# Tuning a helical minibinder against YdaS

The target was YdaS, the antitoxin of the YdaST toxin-antitoxin system from Burkholderiales.

Target sequence: MDQFANTVIDRLGGTSAVARICECKPPSVHQWRTDGIPKPRLQFLRVAYPKAFEGLDHLKPAQPVAA

Starting design, a 94-residue minibinder: SREELREFVIKVLSGIVKLLEIKAEEVKRSNPRLYRIIKKKIREFKRTRRKVERNPGMPIEELERILERARKEFLHIMFKIERHEEEEARRRRQ

In silico complex, binder last:
Amino acid sequence: MDQFANTVIDRLGGTSAVARICECKPPSVHQWRTDGIPKPRLQFLRVAYPKAFEGLDHLKPAQPVAA
Amino acid sequence: SREELREFVIKVLSGIVKLLEIKAEEVKRSNPRLYRIIKKKIREFKRTRRKVERNPGMPIEELERILERARKEFLHIMFKIERHEEEEARRRRQ
């Protein structure tokens, strides 16, 4: 369980909303809640939606194996 | 709205350019070929941003196509950068 990923996903409107943003399947985004957001996806969300990442310095994101 | 999407697309392209400029400088010495690839992509993203900035009436469909392409191209180059960073980390451990 990745609290950082969960917070970002929830701020962006939930699993389905992030799936639409990333043009991927909702089960993949749901899995990110456990495994963490893959770094390239995370960086895209960071540049596109910087407000979703405000105030999260206290959380450490998990880094899933190359996916 | 169309204008909100247009402003969002400009913001995304600007964020992409800013990040990629940082990444380009980080790899310039260790991977000059990747540096050139990143610099080429930065120029392309800047041209696209100017196109959007110069067309206040750009149709929603075109804005959506630009955003989708920017997302795909950004992910592609970031996967290349990540692989380079992993190779650098492994080499330093040897």

All structures and binding outcomes here were predicted by computer, and none was measured.

The binder lay against the target with its first and third helices. On helix 1, F8 met target A48 and Y49, V12 met target A48, and L19 met target V47. On helix 3, F74 rested on target Q43 and F44, while binder L75, M78 and F79 gathered around target P40.

Binder R71 hydrogen-bonded to the backbone of target C22 and formed a salt bridge with target E23, and binder E85 paired with target K39. Like charges also came close: binder K23, E68 and R71 lay near target K39, E23 and R41, respectively.

## Trial 1: F74E

After F74E, the predicted affinity was far lower than that of the starting design. The phenylalanine had covered target Q43 and F44, and the mutant could not be placed reliably. Exchanging an aromatic ring for a carboxylate probably removed packing and made this part of the binder costly to bury.

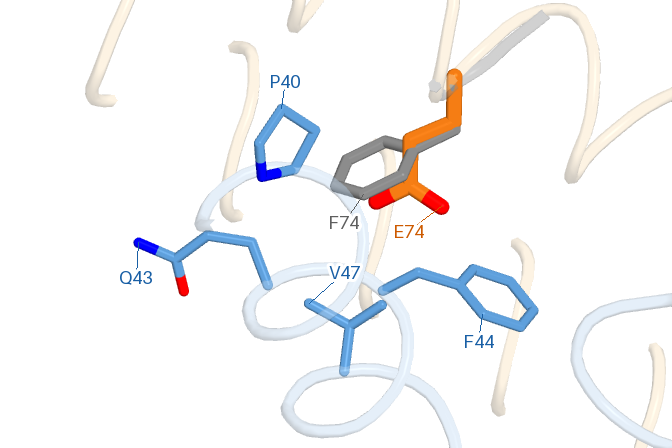
F74E overlaid on the earlier pose near target P40, Q43, F44 and V47, with the old side chain gray, the new one orange and target residues blue. Dashes in these pictures mark polar contacts in a single prediction; some don't hold up in repeat predictions, and the text doesn't count them.

## Trial 2: E85L

The E85L mutant was predicted to bind more tightly, and it became the incumbent. This position, late in helix 3, gave up its salt bridge to target K39, and leucine found no lasting partner. The contacts do not explain the gain, though leucine may have suited the helix better.

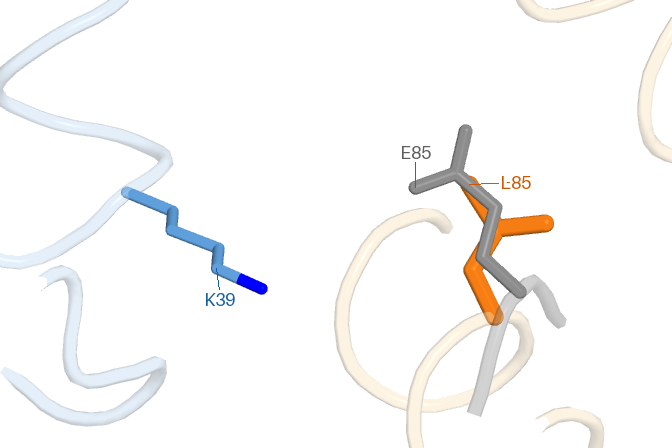
E85L beside target K39.

## Trial 3: L19V, F74Y and M78R

Modelling placed L19V, F74Y and M78R together far below the incumbent. Binder L19 had touched target Q43, F74 target Q43 and F44, and M78 target P40, but no convincing complex remained. An added hydroxyl and charge may have suited this largely nonpolar patch poorly, although no single mutation can be blamed.

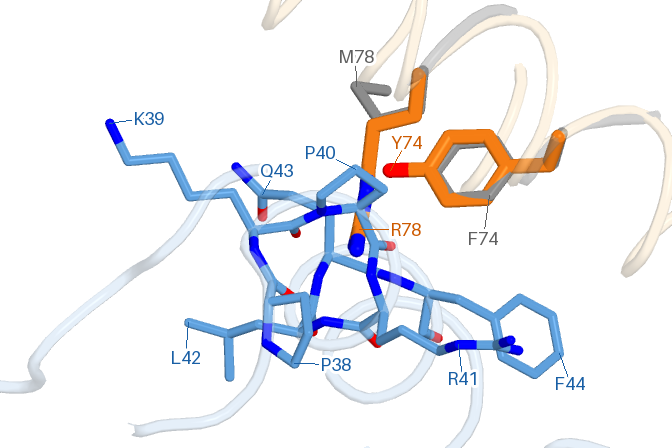
F74Y and M78R overlaid on the earlier pose, along target P38 to F44.

## Trial 4: G15P

G15P was computed to be strongly unfavorable. The glycine had only grazed target V47, yet the mutant had no dependable binding mode. Proline lacks the amide hydrogen needed within a helix, so it probably distorted helix 1.

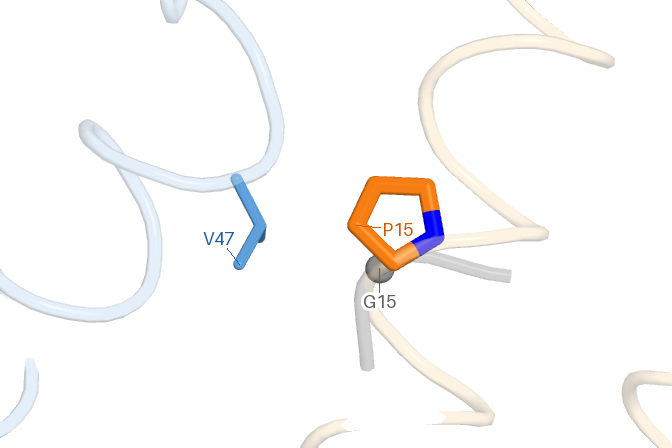
G15P beside target V47.

## Trial 5: F8R, R71H and E82I

With F8R, R71H and E82I, the modelled hold loosened sharply, and the binder's placement became uncertain. Binder F8 had lain on target A48 and Y49, R71 on target C22, E23 and F44, and E82 on target K39. Disturbing an aromatic contact and a salt bridge on separate helices may have been too much at once.

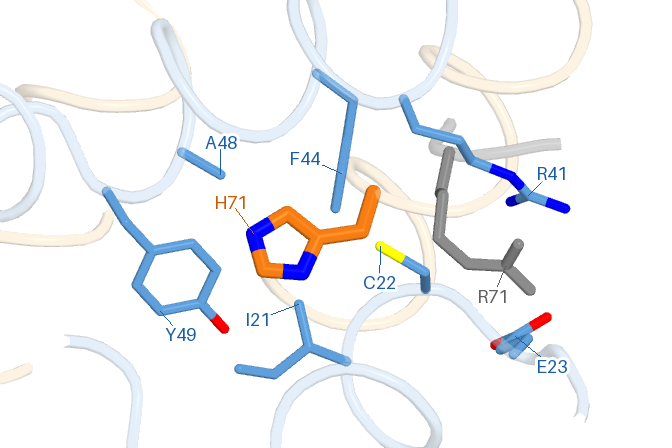
R71H among target I21, C22, E23, R41, F44, A48 and Y49.

## Trial 6: L19A, F74D and M78R

After L19A, F74D and M78R, the expected affinity was much lower, with no credible pose. The original side chains had together covered target P40, Q43 and F44. Shortening one and charging two presumably undid that packing, consistent with the acid at binder position 74 in trial 1.

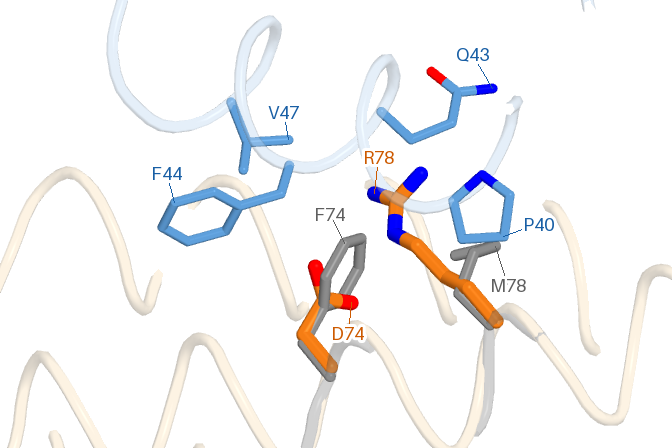
F74D and M78R overlaid on the earlier pose, near target P40, Q43, F44 and V47.

## Trial 7: R83Q

The R83Q mutant was predicted to bind about as well as the incumbent and was not kept. Arginine had brushed target V65 from helix 3, and glutamine made no persistent contact, suggesting that this peripheral position contributed little.

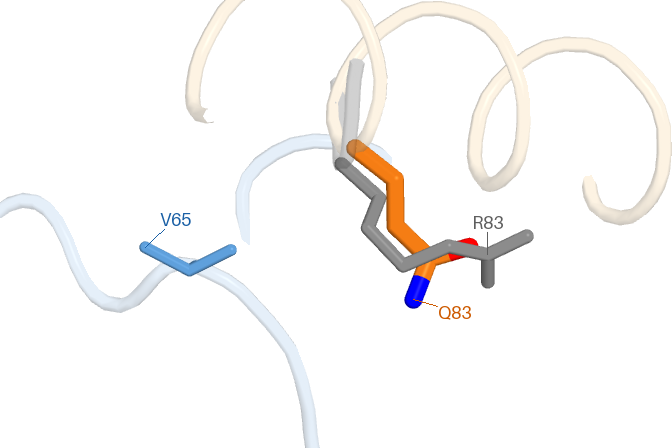
R83Q beside target V65.

## Trial 8: L75V

The calculation put L75V far above the incumbent, and it was carried forward with E85L. Leucine had sat on target P40 and R41, whereas valine settled against target C22, E23 and F44 as the binder shifted.

Binder F8 left target Y49 for P50 and K51, binder V12 moved from target A48 to P50, and binder E68 no longer lay close to the like charge of target E23. The shorter, branched side chain seems to have allowed both helices to seat better.

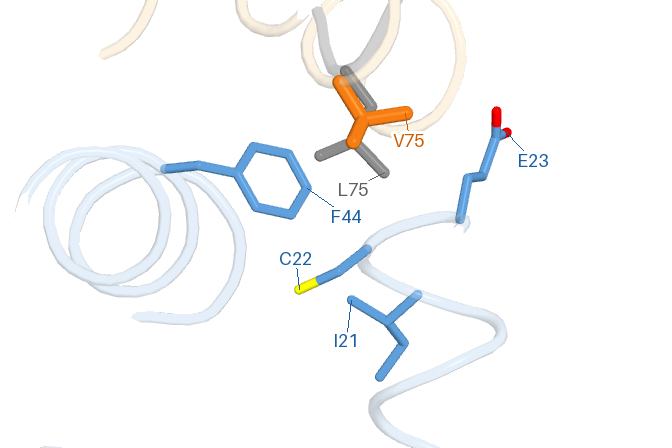
L75V near target I21, C22, E23 and F44, with the old binder overlaid on the new pose.

## Trial 9: V12Y, G15L and V75Y

V12Y, G15L and V75Y were together predicted to be highly unfavorable. Binder V12 had contacted target P50, G15 had skimmed target V47, and V75 had fitted against target C22, E23 and F44. All three grew, and crowding is a plausible reason that no well-defined complex emerged.

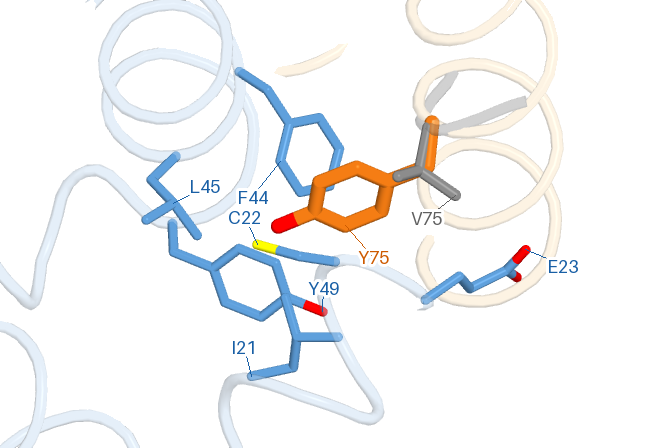
V75Y overlaid on the earlier pose, near target I21, C22, E23, F44, L45 and Y49.

## Trial 10: K11F, V12D and R71K

With K11F, V12D and R71K, the computed hold weakened greatly, leaving no trustworthy pose. Binder V12 and, more lightly, K11 had touched target P50, while binder R71 had by then moved its hydrogen bond to the backbone of target A48. Aspartate facing a proline ring is a likely liability, but its effect was not isolated.

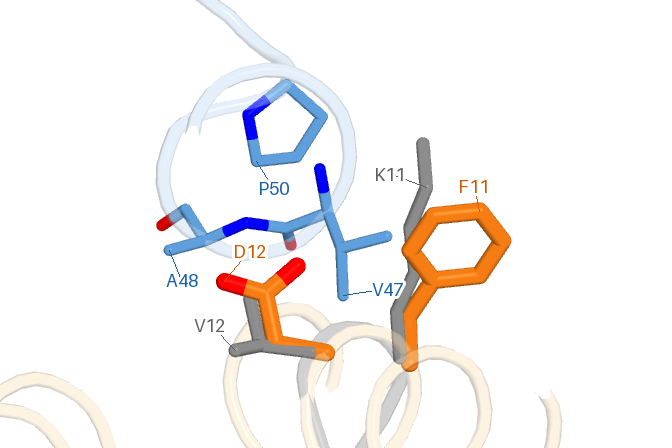
V12D and K11F overlaid on the earlier pose, near target V47, A48 and P50.

## Trial 11: L85E

After the reversion L85E, the predicted affinity fell steeply. Neither residue had a stable target contact, yet the binder shifted: its F8 returned to target A48 and Y49, its V12 returned to target A48, and both lost target P50. The newer seating apparently depended on binder L85 as well as V75, for reasons the contacts do not reveal.

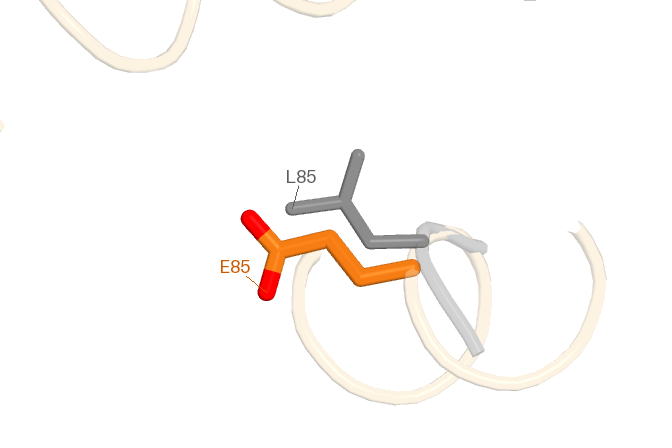
L85E with the old binder overlaid on the new pose and no target residue near enough to draw.

## Trial 12: R71M

The R71M mutant was modelled as binding far more loosely. Arginine had lain along target A48 and Y49 and donated a hydrogen bond to the A48 backbone. Methionine, whose side chain cannot do that, lay on target C22, E23 and F44 instead. Binder F8 and V12 again slid back to their starting partners, suggesting that the arginine helped fix the register.

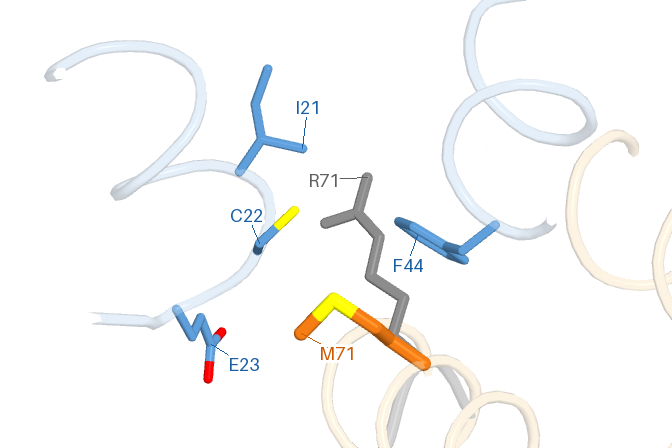
R71M near target I21, C22, E23 and F44, with the old binder overlaid on the new pose.

## Trial 13: M78V, F79Y and E82R

The prediction ranked M78V, F79Y and E82R together far beneath the incumbent, without a settled pose. Binder M78 and F79 had made only glancing contacts around target P40, R41 and Q43, while binder E82 had rested on target P40. An arginine there may have been repelled by target K39 and R41, though the other mutations could also have contributed.

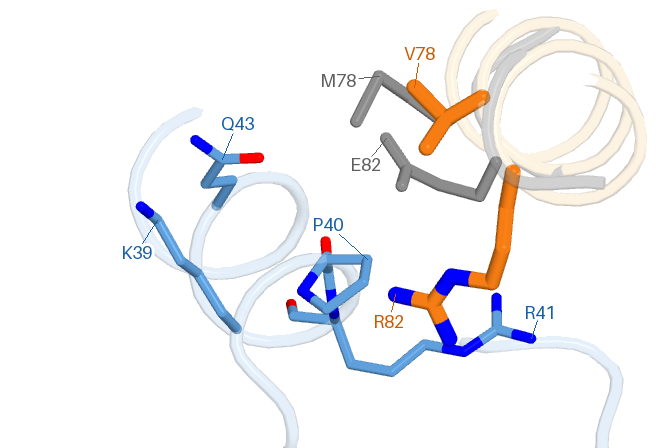
E82R and M78V overlaid on the earlier pose, near target K39, P40, R41 and Q43.

## Trial 14: M78G

M78G was predicted to be unfavorable. Methionine had lightly touched target P40 and Q43, and glycine just reached target F44. Binder L19 gained packing against target F44 and V47, but binder V75 lost target E23 and F44. Glycine may have made helix 3 more flexible and loosened the valine's fit.

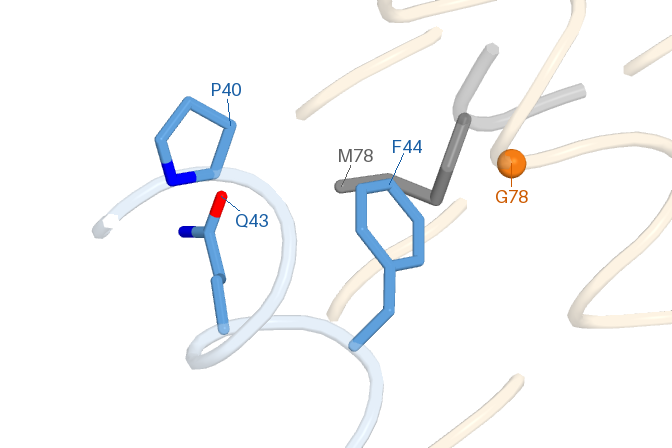
M78G near target P40, Q43 and F44.

## Trial 15: I16W, F74R and V75Y

With I16W, F74R and V75Y, the expected hold was far weaker, and the binder found no clear position. Binder I16 had met target V47, F74 had spanned target F44, V47 and A48, and V75 had adjoined target C22, E23 and F44. Extra bulk and a charge probably disrupted the nonpolar center of the interface.

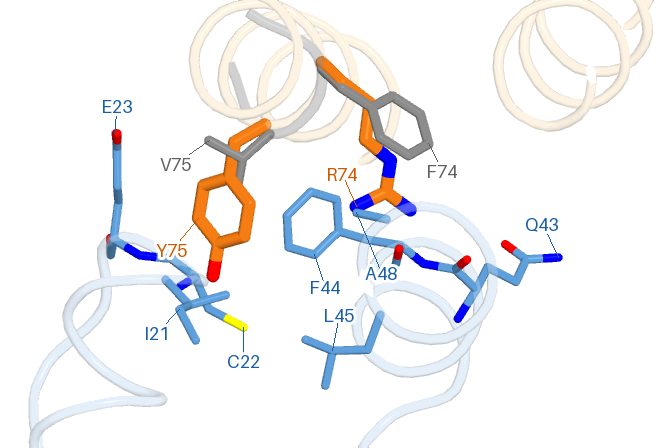
F74R and V75Y overlaid on the earlier pose, near target I21, C22, E23, Q43, F44, L45 and A48.

## Trial 16: V12M, P59S and V75W

After V12M, P59S and V75W, the computed affinity was lower. Tryptophan kept the valine's partners, reached target R41 and hydrogen-bonded to target E23. However, binder residue 12 moved from target P50 to A48, and binder F8 lost target K51. Binder loop position 59 had no steady contact either way. The losses along helix 1 may have outweighed the tryptophan's added contacts.

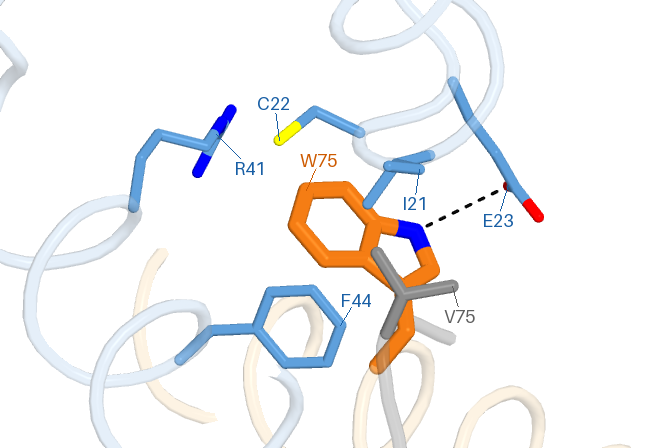
V75W among target I21, C22, E23, R41 and F44.

## Trial 17: K11Q, K18S and F79I

The mutant carrying K11Q, K18S and F79I was predicted to bind more tightly, and all three mutations were kept. On the binder, Q11 grazed target P50 as lysine had, and position 18 still lacked a regular partner. I79 retained a light touch on target R41 and added target C22 and E23, while binder L19 gained packing on target V47. Subtle repacking or reduced positive charge could have helped, but the credit cannot be divided.

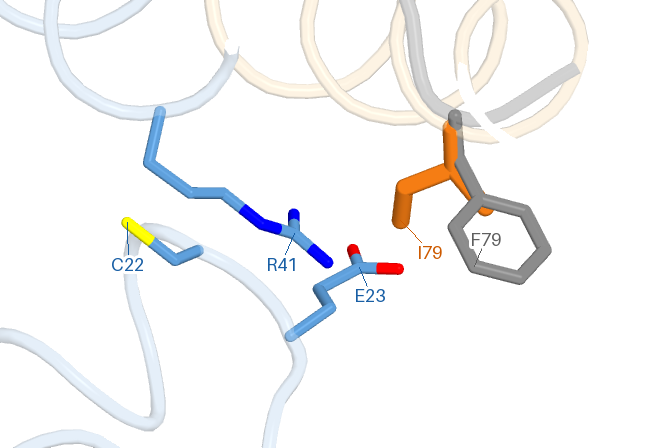
F79I near target C22, E23 and R41.

## Trial 18: R71K

Modelling placed R71K below the incumbent. Lysine preserved the charge and the packing on target A48 and Y49, but lost the backbone hydrogen bond. Binder M78 gained target P40, while binder F8 lost target K51. This suggests that the reach and geometry of the guanidinium group mattered beyond its charge.

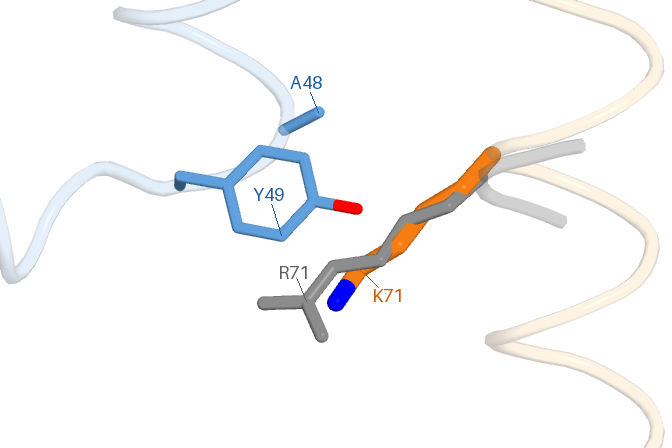
R71K beside target A48 and Y49.

## The final design

The best design came from trial 17 and carried K11Q, K18S, L75V, F79I and E85L. It was predicted to bind far better than the start, with a confidently modelled interface.

Final sequence: SREELREFVIQVLSGIVSLLEIKAEEVKRSNPRLYRIIKKKIREFKRTRRKVERNPGMPIEELERILERARKEFVHIMIKIERHLEEEARRRRQ

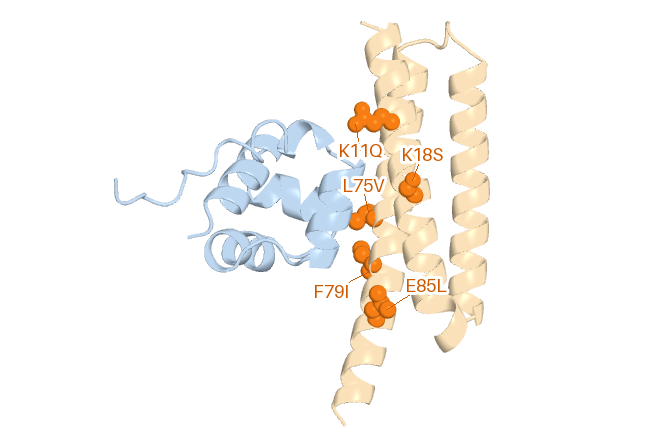
The final complex, with the target pale blue, the binder pale orange and side chains that differ from the start as orange spheres.

## What this target wants from a binder

The predictions favor nonpolar cover over target F44, V47 and A48, supplied by phenylalanine at binder position 74, with aliphatic I16 and L19 alongside. They prefer a compact valine at 75 against target C22, E23 and F44, and an arginine at 71 that reaches the backbone of target A48. The preferred seating puts the binder's aromatic F8 on target P50 and K51, and it benefits from leucine over glutamate at binder position 85, despite the lack of a steady contact there.

Polar groups complete the modelled rim, though none was tested alone: binder K23 hydrogen-bonds to target Q43, binder H76 hydrogen-bonds to target E23, and binder E82 forms a salt bridge with target R41.

On the binder, the predictions disfavor charge at 74, proline at 15, glycine at 78, and methionine or lysine at 71. Large aromatics at 75, replacements for V12 and arginine at 78 or 82 also fared poorly, although they were tried only alongside other mutations.